Substitutions in a nanobody against an N-acetyltransferase

The target was an N-acetyltransferase from Candidatus Methanosuratincola, possibly a single domain of it: MEVVNTGKAFTIRLSPRSSAELAYHTEMDLIFLDSTYVPKKFRGKGVGSRLVEAAISHAKENGLRVVPVCPFAAEYFKKHPEHNGMLAQ

The starting nanobody, numbered sequentially along its chain rather than by an antibody scheme, was: QVKLEESGGGSVQTGGSLRLTCAASGRPRYIVSVGWFRQAPGKEREFVSGIQWVDGSTGYADSVKGRFTISRDNAKNTVDLQMNSLKPEDTAIYYCAASLMYIDVSKASDYSYWGQGTQVTVSS

Predicted structure:
Amino acid sequence: MEVVNTGKAFTIRLSPRSSAELAYHTEMDLIFLDSTYVPKKFRGKGVGSRLVEAAISHAKENGLRVVPVCPFAAEYFKKHPEHNGMLAQ
Amino acid sequence: QVKLEESGGGSVQTGGSLRLTCAASGRPRYIVSVGWFRQAPGKEREFVSGIQWVDGSTGYADSVKGRFTISRDNAKNTVDLQMNSLKPEDTAIYYCAASLMYIDVSKASDYSYWGQGTQVTVSS
């Protein structure tokens, strides 16, 4: 699954008519992970985690800290405490 | 760094009303979840009410439902707790807490920032 950054979202195309998305915005040195959408048919297959991981990689490359606004992103950080150094303080 | 300051505490008689305000400073735009907790003498701290900044969704402890209302003022970077129909059992120090991530608002251990507290005393 290839993750594409549109400048407003990290996206994965799942089929010709279905995509998953993690919408974000940036402000100063922060990236806000605003909402996550994975089509019902594709849930439970690691698609959402792939989107959050892409956001974390992007943050590392650009010197950003992460604000997990949406519940999915926040749960990802709870389950992966190795990434806690990336969180906004 | 986020800093929180509670205000609006005081003494009232049973049936009275008070409005508590939690003022955020430092980096208030980074706050995602806010909660109010209270602690009476000799008791453990308990959840009162909480609000998610992104969508305004709210939660209440059963003991305060219908009497207390939590609200947010985006322009002032404050969260208020309107407390109506107060009872002696509501007597406690009330604390504001904040998280820079989406959390279960009822879980005190998930909050990173805490105010110093404001005393509410309800006399019979």

All structures and binding outcomes here were computed predictions, not measurements.

The first design made Y30->F in CDR1 and was predicted to be a poorer binder than its parent, the starting nanobody. Both rings lay against the target's L30 and F32, so the contacts did not explain why losing the hydroxyl mattered. The parent was kept.

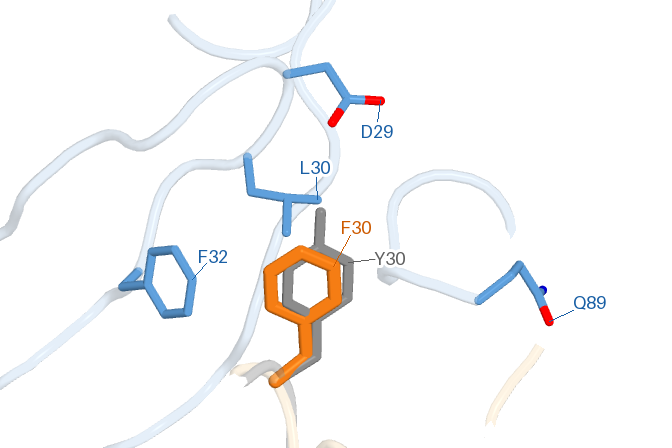
Y30->F beside target L30 and F32, with the old side chain gray, the new one orange and target residues blue. These views use one predicted model apiece and draw its polar contacts as dashes; a bond that most other predictions lack is treated as absent in the text.

The predicted effect of Y30->G + V34->A, both in CDR1, was much stronger binding. G30 only grazed target L30, F32 and V67, and position 34 had no steady contact before or after. Binder R27 now reached target L30, and binder R29 reached target E27, while Y102 lost its contact with target C70 and D110 its salt bridge to target K78. A flexible glycine may have let the loop settle differently, but neither substitution could be credited alone. This design became the parent.

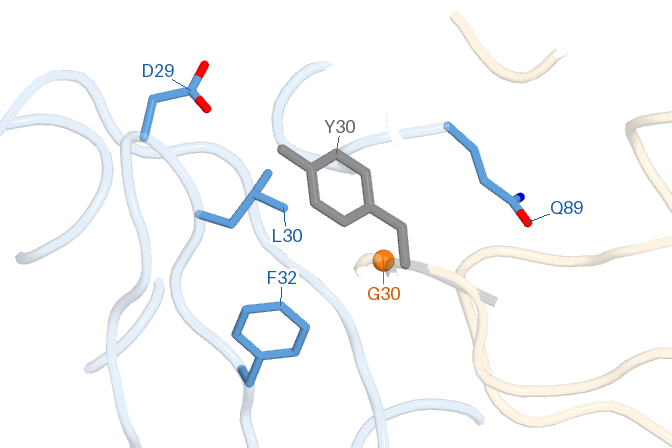
Y30->G near target D29, L30 and F32.

With R29->E + G30->R, binding was expected to be far poorer, and no reliable pose emerged. Binder R29 had formed a salt bridge with target E27, so a glutamate there would plausibly be repelled. Arginine at 30 also brought charge toward a hydrophobic patch, and either change could have been responsible.

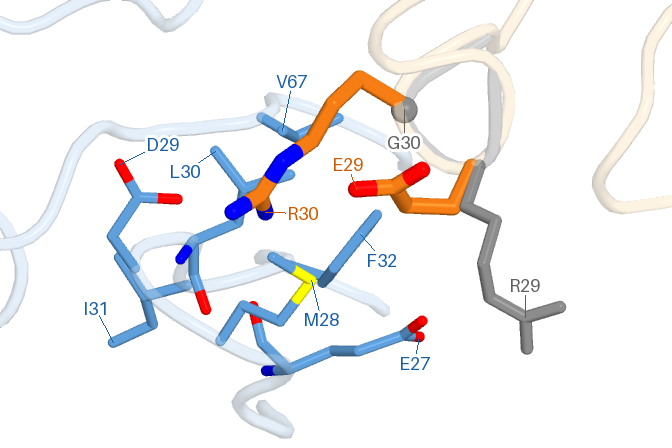
R29->E + G30->R overlaid on the parent's pose, near target E27, D29, L30 and F32.

After S112->K in CDR3, the predicted affinity was higher. Serine had made no steady contact, whereas the longer lysine rested against target Q89, and binder R27 gained a hydrogen bond to the backbone of target A88. The added reach probably helped engage the end of the target chain. K112 was carried forward.

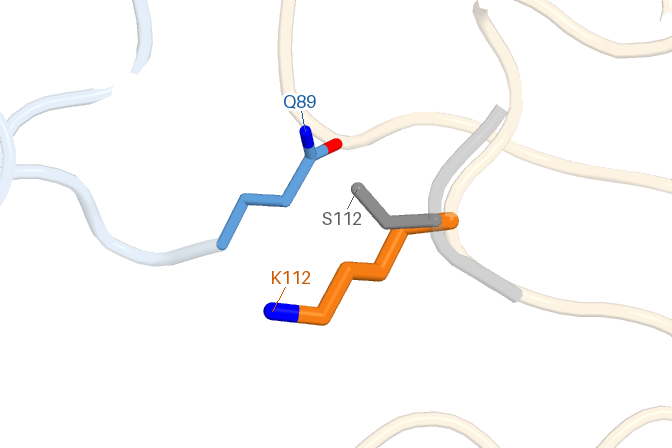
S112->K beside target Q89.

S99->R in CDR3 was predicted to leave binding about unchanged. The serine's hydrogen bond to target Q89 gave way to a glancing contact with target L87. Binder L100 and K112 also lost interactions with Q89, and R27 its bond to A88, but binder M101 gained L87 and Y113 gained Q89. These exchanges apparently cancelled, and the parent stayed.

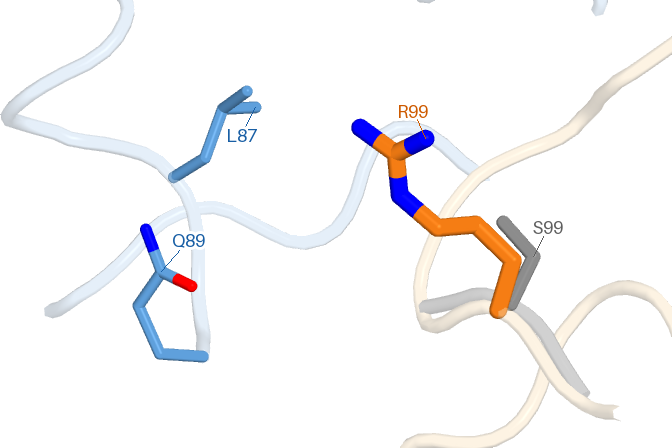
S99->R near target L87 and Q89.

The predicted effect of V32->L in CDR1 was much weaker binding. Valine had sat against target V69, but with leucine the nanobody could not be placed with confidence. Leucine is just as nonpolar, yet longer and branched farther from the backbone, which suggested that shape mattered here.

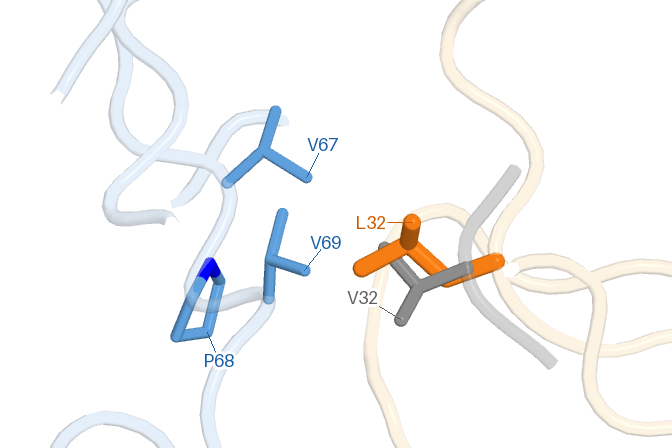
V32->L near target V67, P68 and V69.

With R27->K + R29->Y, binding was expected to be comparable. Lysine preserved the salt bridge to target D29 but lost the arginine's contacts with target L30 and A88. Tyrosine gave up the salt bridge to target E27, instead lying along target E27, M28 and L30 and hydrogen bonding to D29. Packing seemed able to stand in for one charge pair. Both arginines were retained.

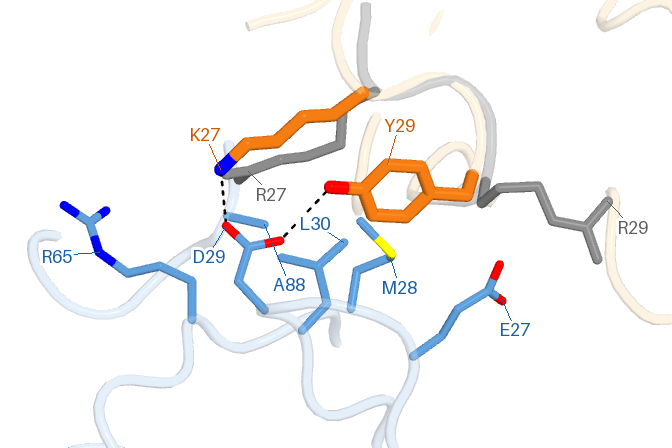
R27->K + R29->Y near target E27, M28, D29 and L30.

After R27->N + M101->T, the modelled affinity was far lower, with no dependable pose. Neutral asparagine could not reproduce the salt bridge to target D29, and the short threonine was unlikely to cover target P68 and A74 as methionine had from CDR3. The two effects could not be separated.

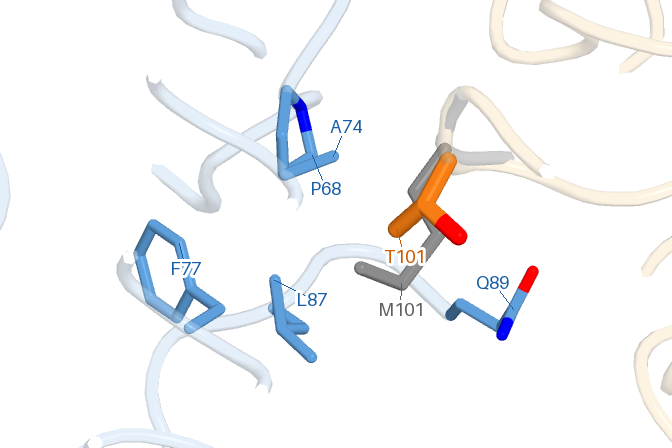
M101->T overlaid on the parent's pose, near target P68, A74 and F77.

M101->R alone was predicted to give a much poorer binder, again without a settled pose. Arginine is long and flexible like methionine, but it would carry a charge onto the nonpolar surface of target P68 and A74, probably with nothing to offset the loss of its surrounding water.

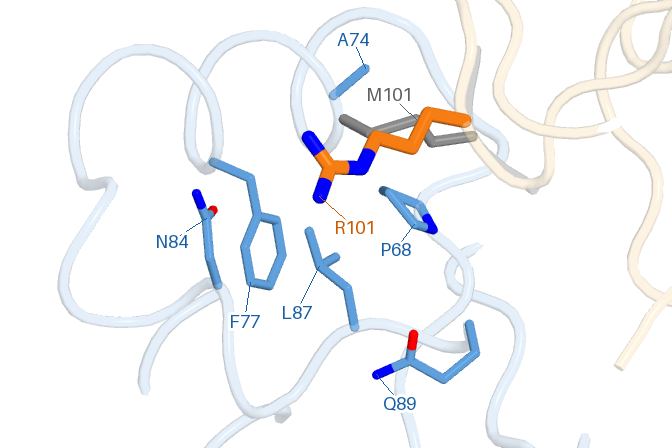
M101->R near target P68, A74 and F77.

The computed effect of Y102->L in CDR3 was far weaker binding, and the pose became uncertain. Tyrosine had lain against target P71 while its backbone hydrogen bonded to that of target P68. Leucine has the same backbone groups, so the loss pointed to the side chain. Aromatic rings stack well on proline, and this one may also have held the backbone in place.

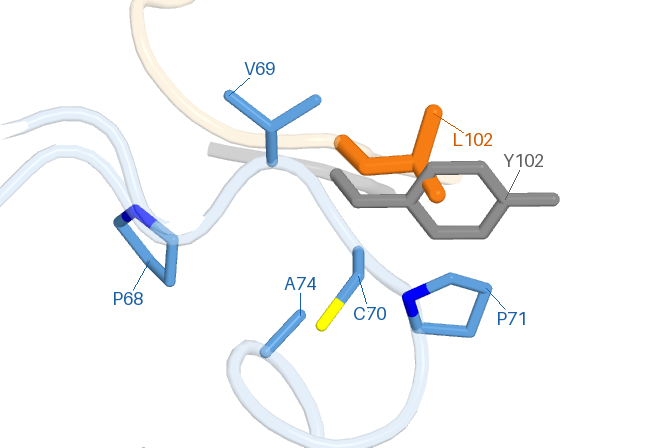
Y102->L near target P68, C70 and P71.

With M101->L, binding was expected to be much poorer, and no convincing complex was found. Leucine kept the hydrophobic character, so that alone was evidently insufficient. Methionine's slender, unbranched chain probably fitted against target P68 and A74 in a way that a branched one could not.

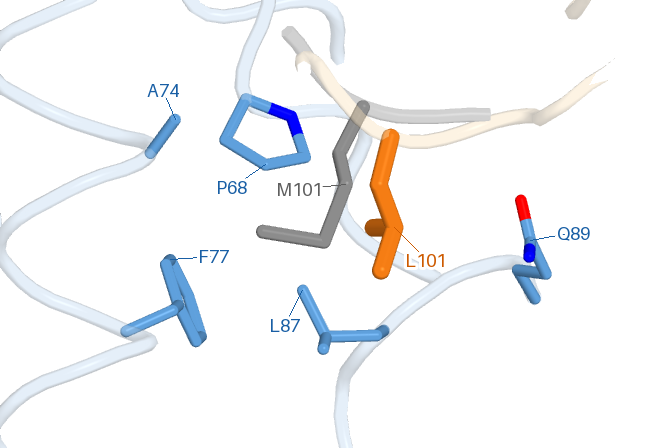
M101->L near target P68, A74 and F77.

After V32->I + L100->Y, the predicted affinity was lower. Isoleucine touched target V67 as well as V69, and tyrosine, in CDR3, still lay against target A88 and Q89. However, the hydrogen bonds to Q89 from binder S99 and the backbone at 100 disappeared, while binder R27 left target L30 and A88 for the Q89 backbone. The added bulk may have disturbed this network, though neither substitution was tested alone.

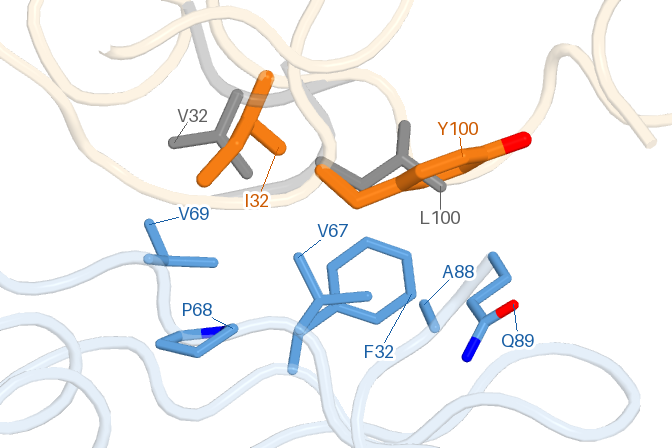
V32->I + L100->Y near target V67, V69, A88 and Q89.

V32->T + Y113->M was predicted to make a poorer binder. Threonine, a polar near-copy of valine, still met target V69, and position 113 in CDR3 remained marginal, brushing target Q89 but no longer A88. The pose shifted, however: binder P28 settled on target M28, L30 and F32, while R27 lost its hold on target D29, L30 and A88. The new packing apparently did not repay that loss, and the parent stood.

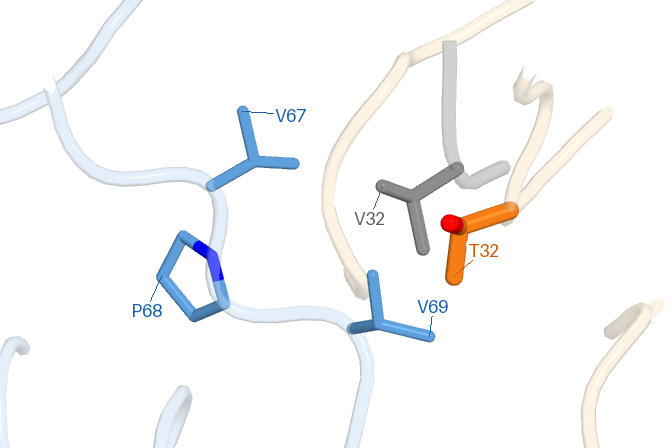
V32->T near target V67, P68 and V69.

The predicted effect of V54->F in CDR2 was stronger binding. Valine had reached only target V69, whereas the ring spread over target V69, C70 and P71, and binder V32 gained a contact with target V67. A broad nonpolar side chain presumably buried more of this hydrophobic stretch. This design became the parent.

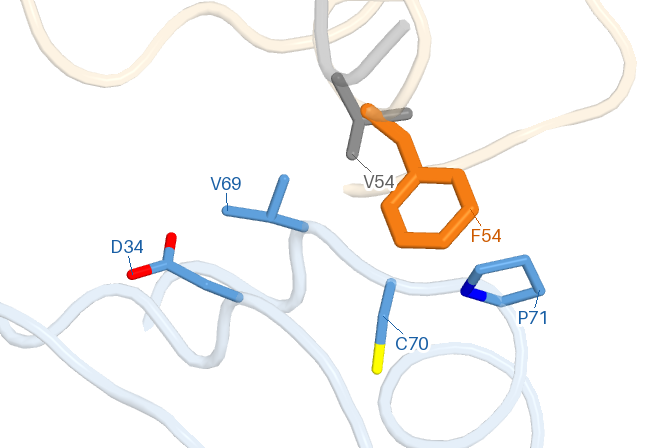
V54->F beside target V69, C70 and P71.

With R27->H + G30->D, binding was expected to be far poorer, and the model found no trustworthy pose. Histidine, shorter and mostly neutral, was a doubtful partner for target D29, with which arginine had paired. Aspartate put a charge near target L30, F32 and V67. Either could have done the damage.

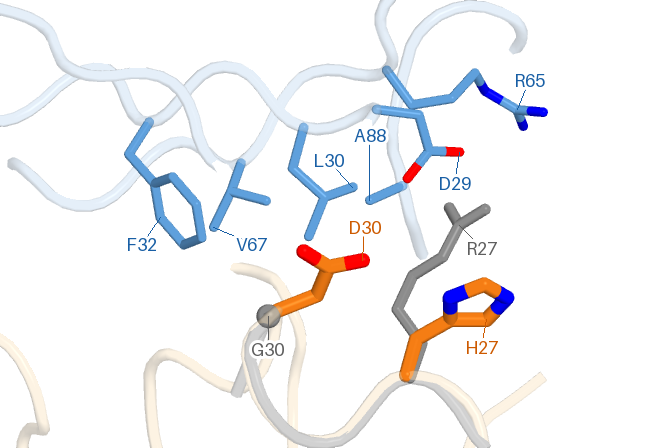
R27->H + G30->D overlaid on the parent's pose, near target D29, L30, F32 and V67.

After G30->E + Y102->L, the computed affinity was far lower and the pose unresolved. The ring that had covered target C70 and P71 was gone. Since Y102->L had been just as damaging alone in an earlier parent, this design said little about glutamate at 30.

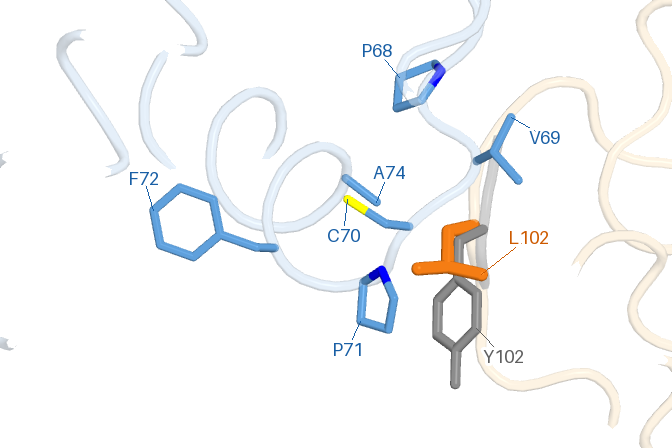
Y102->L overlaid on the parent's pose, near target P68, C70 and P71.

K112->F was predicted to leave the binder about as good as its parent. Phenylalanine rested on target Q89 just as lysine had, suggesting that the earlier gain over serine came from size rather than charge. K112 stayed.

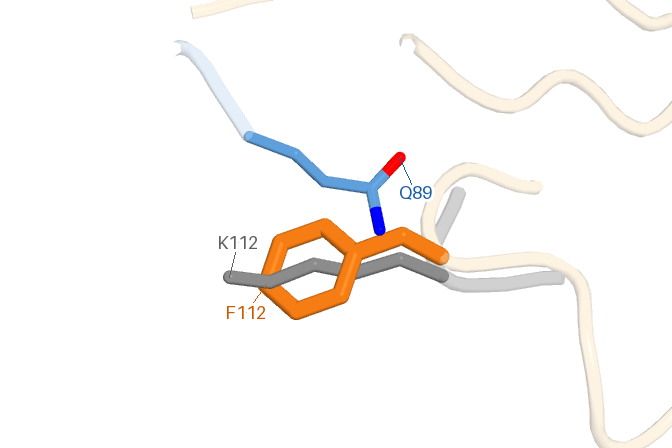
K112->F beside target Q89.

The modelled effect of G30->P + Y102->K was much weaker binding, with no credible pose. Proline would stiffen CDR1 where glycine had skimmed target L30, F32 and V67, and lysine replaced the ring on target C70 and P71 with a charged chain. Losing the ring may have sufficed, but the pair left this open.

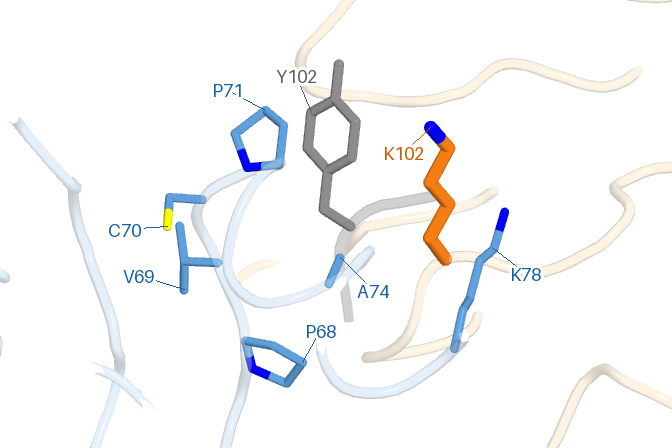
Y102->K near target P68, C70 and P71.

The best design overall carried Y30->G + V34->A + V54->F + S112->K. It had a confidently modelled interface and was predicted to bind far better than the starting nanobody: QVKLEESGGGSVQTGGSLRLTCAASGRPRGIVSAGWFRQAPGKEREFVSGIQWFDGSTGYADSVKGRFTISRDNAKNTVDLQMNSLKPEDTAIYYCAASLMYIDVSKASDYKYWGQGTQVTVSS

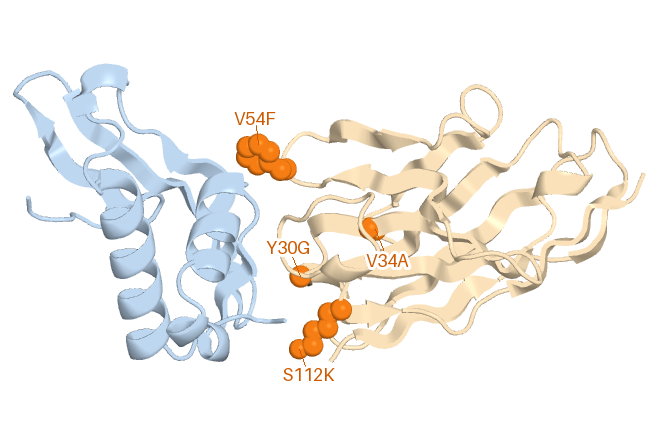
The final complex, with the target pale blue, the binder pale orange and side chains differing from the start as orange spheres.

For this target, the predictions favored closely fitted, largely nonpolar side chains over its stretch from V67 to A74. On the binder, that meant a compact valine at 32 against V67 and V69, phenylalanine at 54 across V69 to P71, methionine at 101 on P68 and A74, and tyrosine at 102 on C70 and P71, with its backbone bonded to P68.

Around that core, they favored a positive side chain at binder position 27 for target D29, and arginine at 29 for target E27, although tyrosine served alongside K27. Glycine at 30, introduced with alanine at 34, did best. Target Q89 was well met by binder S99, L100 and a large side chain at 112, with some room for variation at 99 and 112.

The predictions argued against leucine at binder positions 32, 101 and 102, however conservative it looked, and against arginine at 101. They also disfavored an acid at 29, loss of the charge at 27, and a charged residue or proline at 30, though each of these was seen only together with another substitution.